Researcher: Which surface does this minibinder cover on its target, a Lactobacillus HAD hydrolase of the TIGR02254 family?

Target: MIYKQIIFDIDDTIIDFANTEYVALNSLFKFHGWNITPEIRKNYHAYNQGLWRLHEQGKLTYEELSEICFRDFIKREYDIDVNGKQIMAEYRHYFGNTHKLIPGAKEALQYFKNQGYYLAALSNGETFMQKKRLKLANVAQYFDLIITSQEAQASKPNPAIFDYFLVAVK

Starting binder: RDRRDVVIVWIDINEDKYEAEIYRSRGRERVRIESEDEDLEQFLKRAEKAAEEFKADDVVFILWRL

Predicted complex (target, then binder):
């Protein structure tokens, strides 16, 4: 018997991350009346990437990142004091409700499922959020397994997350 | 299952381009392909066909964003 498997990353493989970030930032800033420009979006992207790198290095916890990200960014760009955790929660609401697919992603999932492939989703990130995004994008049903770095206690590209997948498939 | 001849299709995703490296898990033979103005489904089908030329027992695709 031939065992056929596909491991999909979620962001920029199934769901368009750049579009998700763009829509979520625009919605958040519009709600608060903060002027958003291409320059502000570029600054946010670079700033946010920097925070996630610190998190991947173990220098910043997910809880700390959630508090400081928008708190410090909005203070820097607008000189406005905000509750960072509250703003992050609002952002995550918009982020989790935006589900534009990468062209061909759903068709690929359908095709390989029909060909008998075992389909897994693998993502760095929080389990609840990733499962929610796949469900709202109407593609969660194609996956036999959804694994996140939170569950595996390892992140891509660390080989341990793939080792976790290989054990879980059995 | 652990003793099966496995072909690995390692796919790197770079913004608007897909690249695949295809090889036996225990072999030295490597085949590389790149996307040609095609979506993910179309690219994966081409990679699958290329992997079939290895005539292995199992195929494992790994899609990985760089």
């Amino acid at each position: 018997m031939i065992y056929k498997q596909i491991i999909f990353d979620i962001d920029d493989t199934i769901i368009d991350f750049a579009n998700t970030e763009y829509v979520a930032l625009n919605s958040l800033f519009k709600f608060h009346g903060w002027n958003i420009t291409p320059e502000i979006r570029k600054n946010y992207h670079a700033y946010n990437q920097g925070l996630w790198r610190l998190h991947e290095q173990g220098k910043l916890t997910y809880e700390e990142l959630s508090e400081i990200c928008f708190r410090d960014f909005i203070k820097r760009e607008y000189d406005i004091d905000v509750n960072g955790k509250q703003i992050m929660a609002e952002y995550r609401h918009y982020f989790g409700n935006t589900h534009k697919l990468i062209p061909g992603a759903k068709e690929a999932l359908q095709y390989f499922k029909n060909q008998g492939y075992y389909l897994a989703a693998l993502s760095n990130g929080e389990t609840f959020m990733q499962k929610k995004r796949l469900k709202l994008a109407n593609v969660a049903q194609y996956f036999d397994l959804i694994i996140t770095s939170q569950e595996a206690q390892a992140s891509k590209p660390n080989p341990a997350i793939f080792d976790y997948f290989l054990v879980a498939v059995k | 299952r652990d003793r099966r001849d496995v072909v690995i299709v390692w796919i790197d995703i770079n913004e608007d381009k897909y690249e695949a490296e295809i090889y036996r898990s225990r072999g030295r033979e490597r085949v590389r392909i790149e996307s040609e103005d095609e979506d993910l489904e179309q690219f994966l089908k081409r990679a699958e066909k290329a992997a079939e030329e290895f005539k292995a027992d199992d195929v494992v695709f790994i899609l990985w964003r760089l």

Modeller: It covers a strand, a neighbouring helix and nearby loops. Binder strand 4 pairs with the target's backbone at Gln5 and Ile7, while binder helix 1 lies against the target helix bearing Ala108, Tyr111 and Phe112. All structures and outcomes here are computed, not measured.

Researcher: Does D39S+K45P+V59I favour binding or disfavour it?

Modeller: Neither, the predictions suggest, so the starting binder remains the parent sequence. Ser39 lets go of target Pro103 and Gly104, and Pro45 of Tyr111. Ile59 adds packing against target Ile2 and a backbone hydrogen bond to Tyr3, perhaps offsetting those losses.

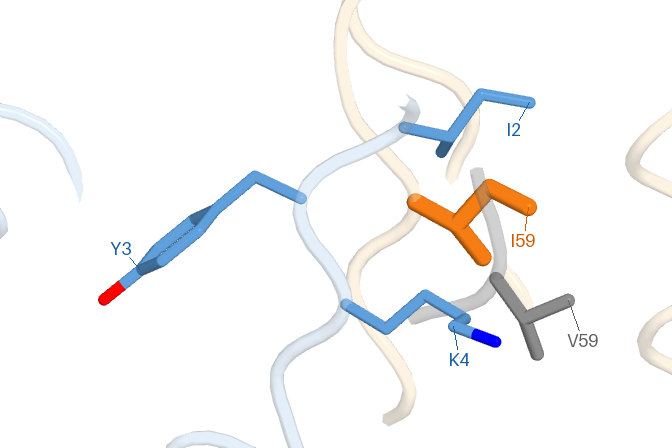
V59I, with the old side chain gray, the new one orange and target Ile2, Tyr3 and Lys4 blue. Dashes in these pictures mark polar contacts in a single prediction; some don't hold up in repeat predictions, and the text doesn't count them.

Researcher: Is V60E an improvement or a regression over the parent sequence?

Modeller: A predicted regression. Binder Val60 only grazes target Gln5, and with glutamate no reliable binding arrangement emerges. A charged residue with little liking for strands may disturb the pairing.

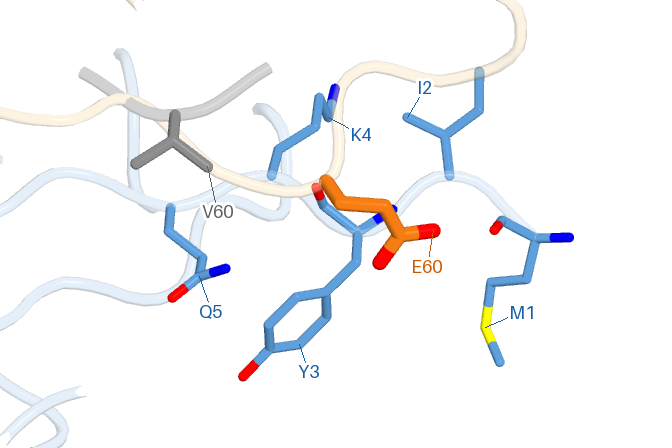
V60E overlaid on the earlier design's pose, beside target Met1 through Gln5.

Researcher: Does D39N+E41K+D57K strengthen binding?

Modeller: Yes, predicted binding is far stronger, and this candidate becomes the parent sequence. Asn39 stays against target Pro103 and Gly104, Lys41 trades Gly104 for Tyr111, and Lys57 gains a backbone hydrogen bond to target Ile2. Replacing a negative charge with a positive one beside target Glu107 may help, though no single change can take the credit.

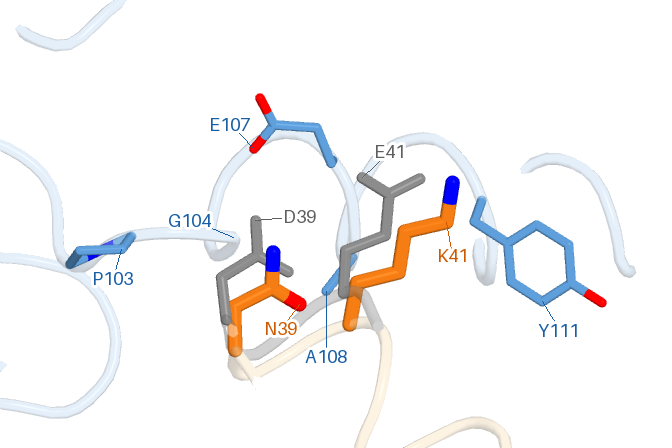
E41K and D39N with target Pro103, Gly104, Glu107, Ala108 and Tyr111.

Researcher: Would N39I+K45R+A56E bind more weakly than the parent sequence, or more strongly?

Modeller: Far more weakly, by prediction. In the parent sequence, Asn39 meets target Pro103 and Gly104, Lys45 meets Tyr111 and Phe112, and Ala56 brushes Met1. The candidate cannot be placed reliably, leaving the cause unclear.

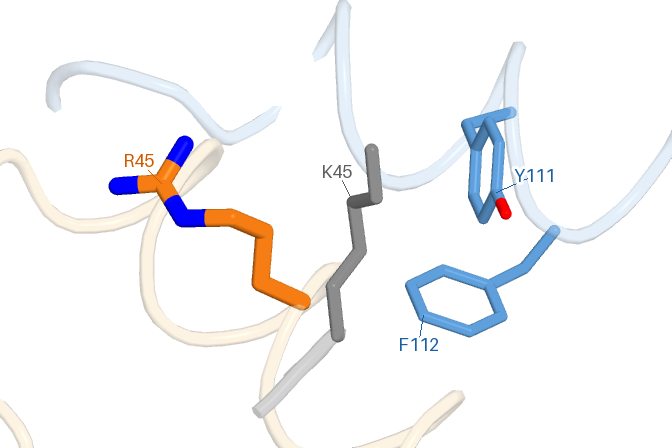
K45R overlaid on the earlier design's pose, with target Tyr111 and Phe112.

Researcher: Does W64E weaken or strengthen the binder's grip?

Modeller: It weakens the modelled grip. Binder Trp64 rests on target Lys156 and Pro157, whereas glutamate finds no lasting contact, despite the nearby lysine. This patch seems to prefer a broad ring to an opposite charge.

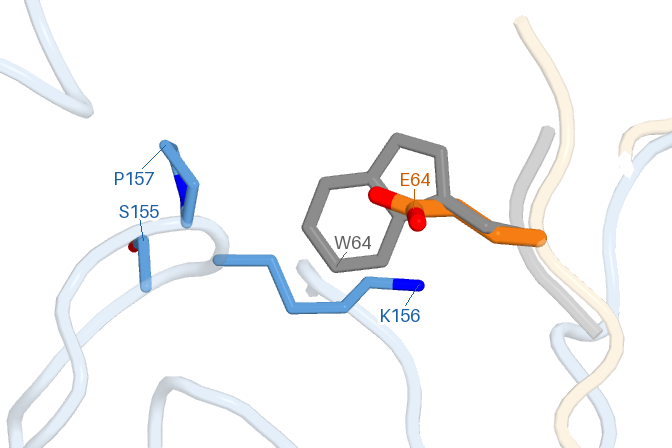
W64E with target Ser155, Lys156 and Pro157.

Researcher: How does binding shift, if at all, with S25T+L44F+V60T?

Modeller: It shifts sharply downward in the predictions. Binder position 25 stays off the interface, Phe44 exchanges target Phe8 for Ile6, and Thr60 leaves target Phe162 and Leu166 to hydrogen-bond with Gln5. The binder moves, losing contacts at target Thr13, Gly104 and Ala105, possibly to accommodate the bulkier phenylalanine.

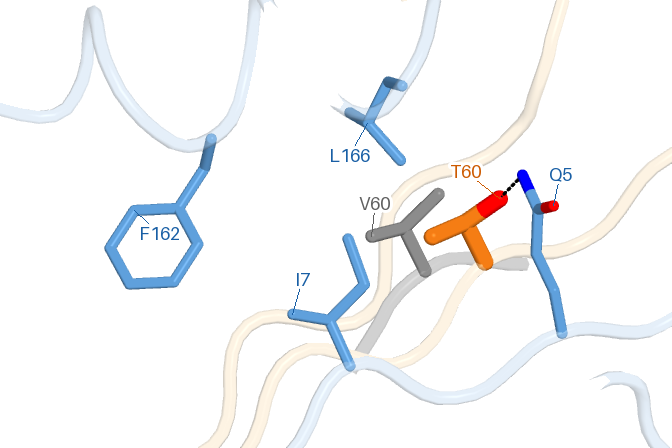
V60T with target Gln5, Ile7, Phe162 and Leu166.

Researcher: Does E48D favour binding or disfavour it?

Modeller: Neither, as modelled, so the parent sequence keeps Glu48. The shorter aspartate still hydrogen-bonds to target Tyr117, while its packing moves from that residue to Phe112. Either acid appears able to serve.

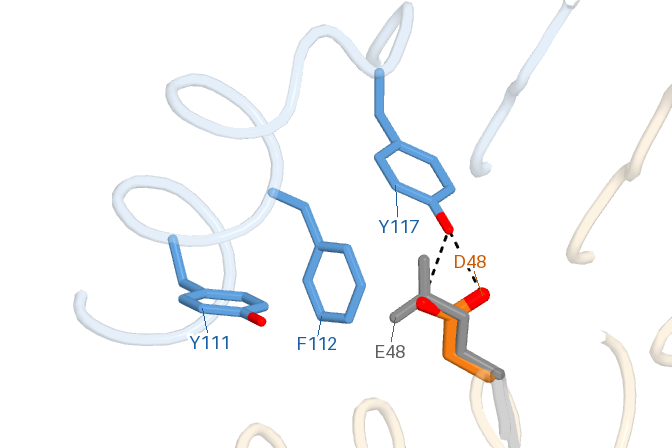
E48D with target Tyr111, Phe112 and Tyr117.

Researcher: Is A56S+F61L+R65H an improvement or a regression?

Modeller: A large predicted regression. Leu61 keeps the strand pairing but loses target Tyr117, His65 gives up the salt bridge to target Asp12, and Ser56 has no stable contact. The binder also shifts away from target Gly104 and Ala105. Any of these losses could contribute.

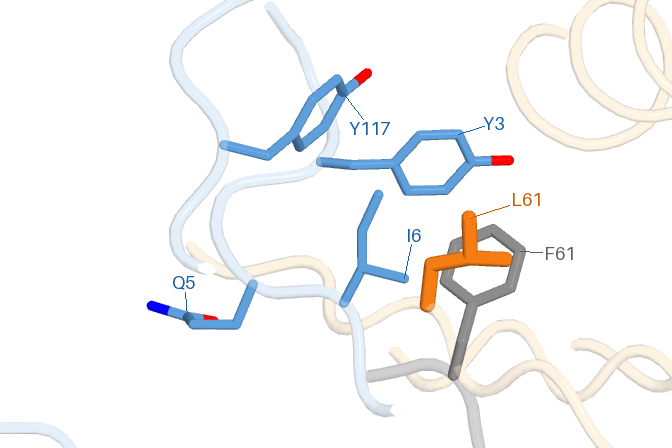
F61L with target Tyr3, Gln5, Ile6 and Tyr117.

Researcher: Does N39L strengthen binding?

Modeller: No, predicted binding gets far weaker. Binder Asn39 sits against target Pro103 and Gly104, but leucine yields no dependable complex. Asparagine, aspartate and serine can all cap the start of a helix, while leucine and isoleucine cannot, which may explain the pattern here, just before helix 1.

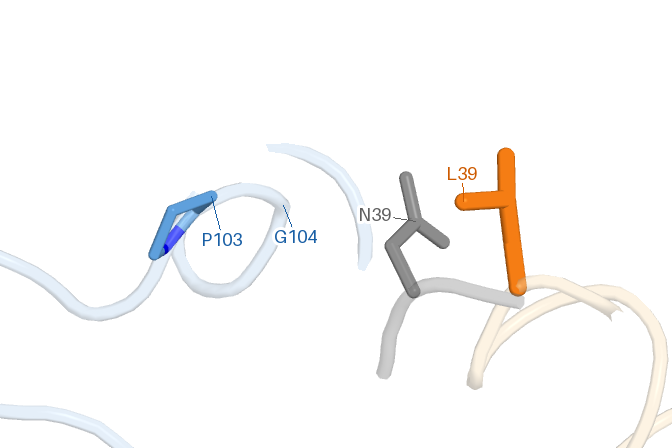
N39L with target Pro103 and Gly104.

Researcher: Would L44M+K45L+F61T bind more weakly or more strongly?

Modeller: More weakly, the predictions say. Met44 adds target Ile6, but Leu45 loses target Phe112, and Thr61 loses both target Tyr117 and the backbone bond to Gln5. Removing the aromatic ring may loosen the paired strands.

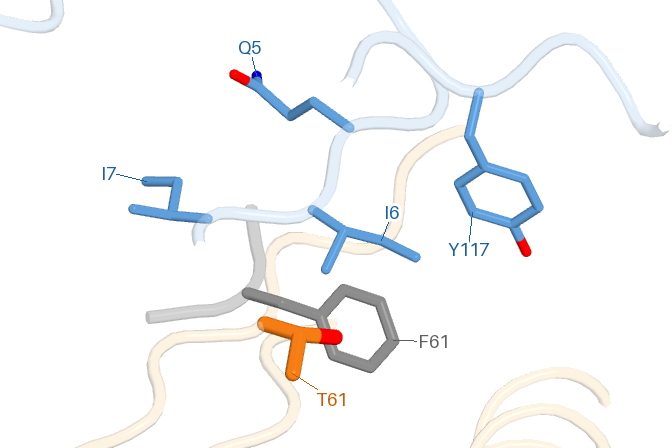
F61T with target Gln5, Ile6, Ile7 and Tyr117.

Researcher: Does I8V+K57M+R65I weaken or strengthen the grip?

Modeller: It greatly weakens the computed grip. Binder Val8 still reaches target Phe162, but Met57 drops the backbone bond to target Ile2, and uncharged Ile65 cannot form the salt bridge with target Asp12. Both ends of strand 4 seem less well anchored.

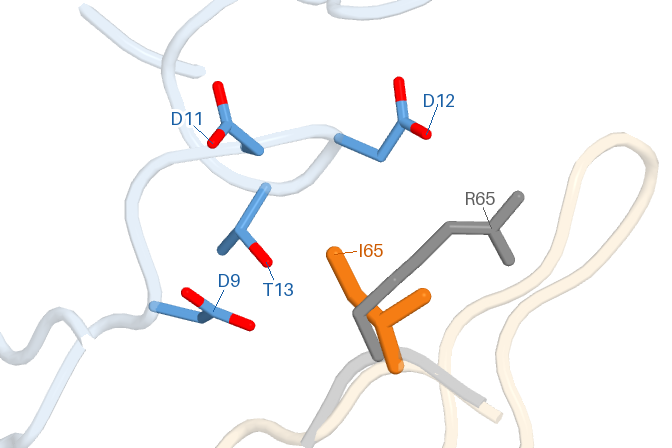
R65I with target Asp9, Asp11, Asp12 and Thr13.

Researcher: How does binding shift, if at all, with E48G?

Modeller: Steeply downward, by prediction, with no convincing placement of the binder. Glycine has no side chain to reproduce Glu48's hydrogen bond and packing with target Tyr117, and its flexibility may also destabilise helix 1.

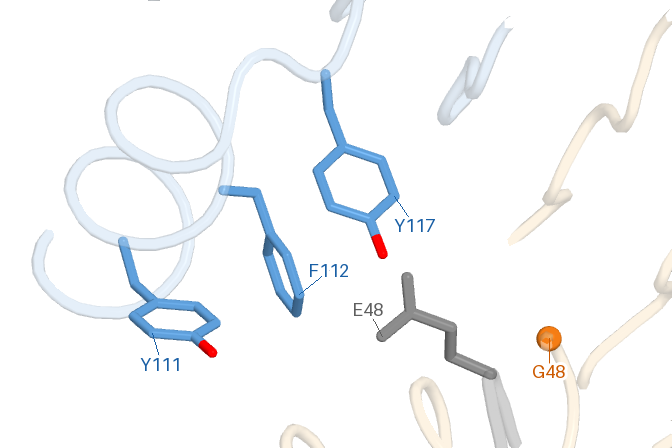
E48G with target Tyr111, Phe112 and Tyr117.

Researcher: Does L40E+L44F+L63W favour binding or disfavour it?

Modeller: It strongly disfavours modelled binding. Glu40 abandons target Ala105 and Ala108, Phe44 again loses target Phe8, and Trp63 loses target Thr13 and a backbone bond to Asp9. The binder shifts, and a new salt bridge from its Glu48 to target Lys4 does not compensate. Added charge and bulk probably suit this nonpolar surface poorly.

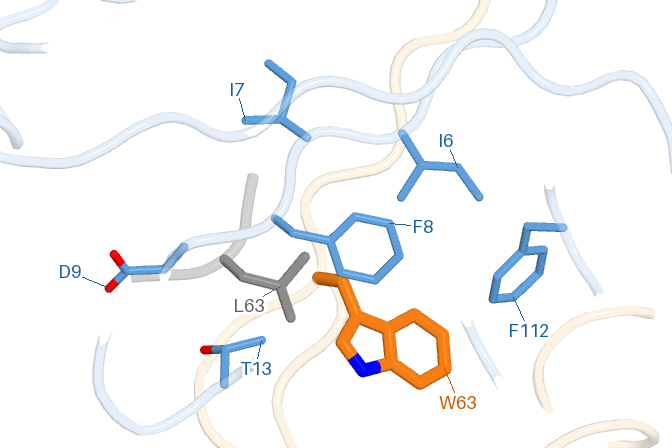
L63W with target Ile6, Ile7, Phe8, Asp9, Thr13 and Phe112.

Researcher: Is V60T alone an improvement or a regression?

Modeller: A predicted improvement, and this candidate becomes the parent sequence. Binder position 60 exchanges packing on target Phe162 and Leu166 for packing and a hydrogen bond with Gln5. Unlike glutamate, threonine keeps valine's strand-friendly branching while adding an uncharged hydroxyl, a plausible reason for the gain. The drop with S25T+L44F+V60T therefore likely involves the accompanying changes.

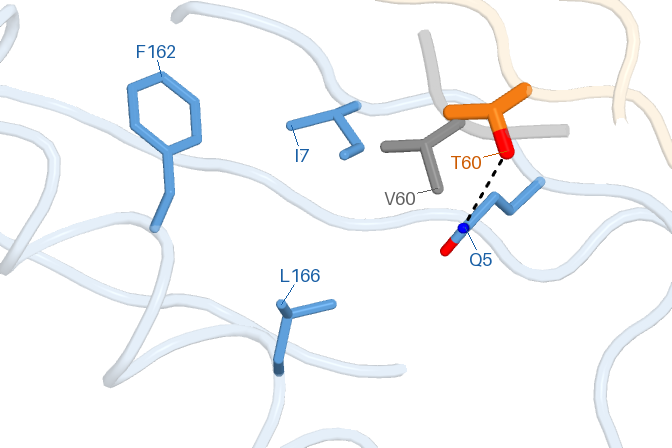
V60T with target Gln5, Ile7, Phe162 and Leu166.

Researcher: Does R65K strengthen binding?

Modeller: No, predicted binding stays about the same, and the parent sequence keeps Arg65. Lysine still lies against target Asp12 without the salt bridge, so a positive charge nearby may be enough.

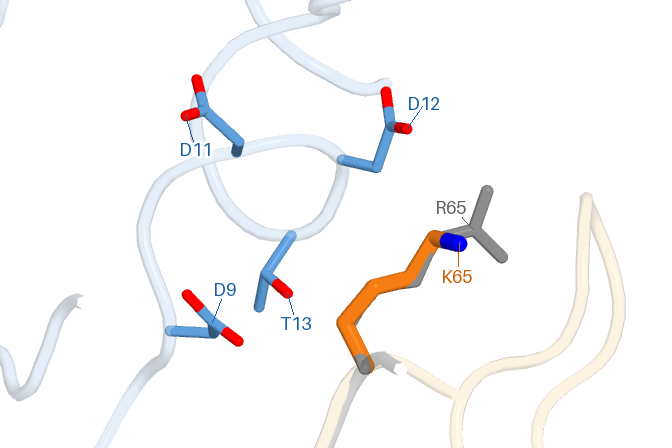
R65K with target Asp9, Asp11, Asp12 and Thr13.

Researcher: Would L40E alone bind more weakly or more strongly?

Modeller: It is expected to bind far more weakly. Binder Leu40 covers target Ala105 and Ala108 and makes a backbone bond to Pro103, while glutamate gives no trustworthy arrangement. Burying a charge against those alanines is probably costly.

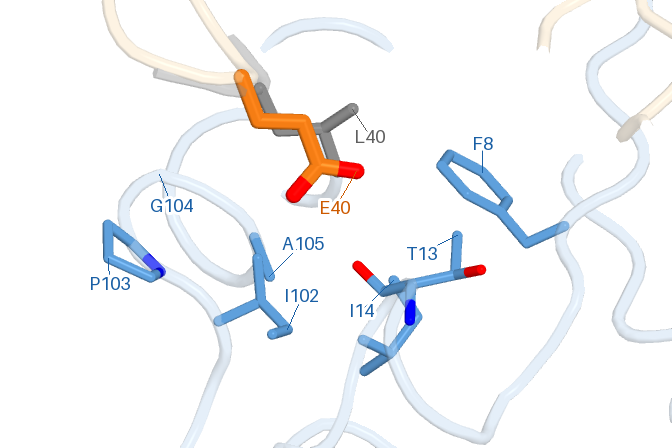
L40E overlaid on the earlier design's pose, near target Phe8, Thr13, Pro103 and Ala105.

Researcher: Does Y18L+F61I+L63V weaken or strengthen the grip?

Modeller: It weakens the predicted grip. Leu18 loses a faint touch on target Ile102, while Val63 keeps its packing and adds a backbone bond to target Asp9. Ile61 loses target Tyr117, as leucine and threonine do, making the missing ring a plausible cause.

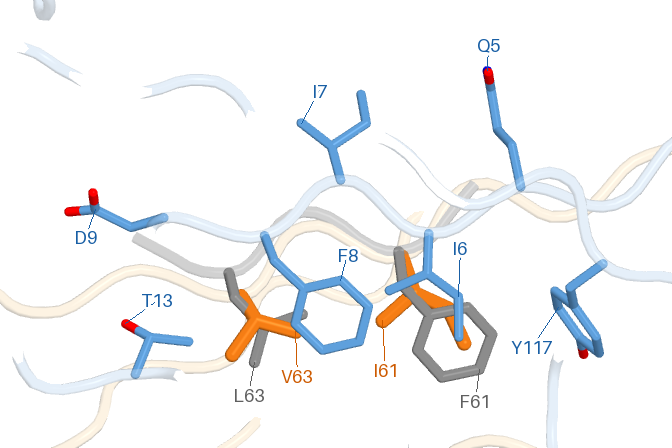
L63V and F61I with target Gln5 through Asp9, Thr13 and Tyr117.

Researcher: Which design comes out best overall?

Modeller: The one carrying D39N+E41K+D57K+V60T, predicted to bind far better than the start, with a confidently modelled interface.

Its sequence: RDRRDVVIVWIDINEDKYEAEIYRSRGRERVRIESEDENLKQFLKRAEKAAEEFKAKDVTFILWRL

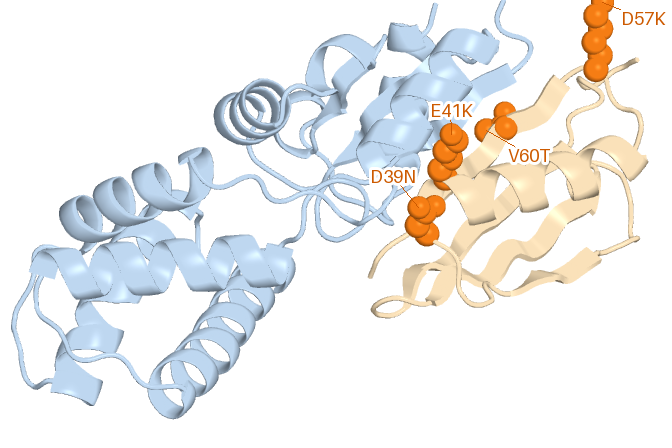
The final complex, with the target pale blue, the binder pale orange and side chains that differ from the start as orange spheres.

Researcher: What does this target want from a binder?

Modeller: The predictions favour a binder strand paired along target Tyr3, Gln5 and Ile7, with Thr60 offering a hydroxyl to Gln5 and Trp64 covering target Lys156 and Pro157. Binder Phe61 and Leu63 appear worth keeping, although they change only alongside other positions. Just past the strand, arginine or lysine at 65 suits target Asp12.

Around the binder's helix, they favour a small polar residue at 39, nonpolar Leu40 against the target's alanines, and an acid at 48 for target Tyr117. Leucine at 44 probably fits target Phe8 and Phe112 better than phenylalanine does. Binder Asn39, Lys41 and Lys57 are supported as a group.

They argue against glutamate at binder positions 40, 60 and 64, leucine at 39 and glycine at 48, and against combinations that displace the binder, even when new contacts form.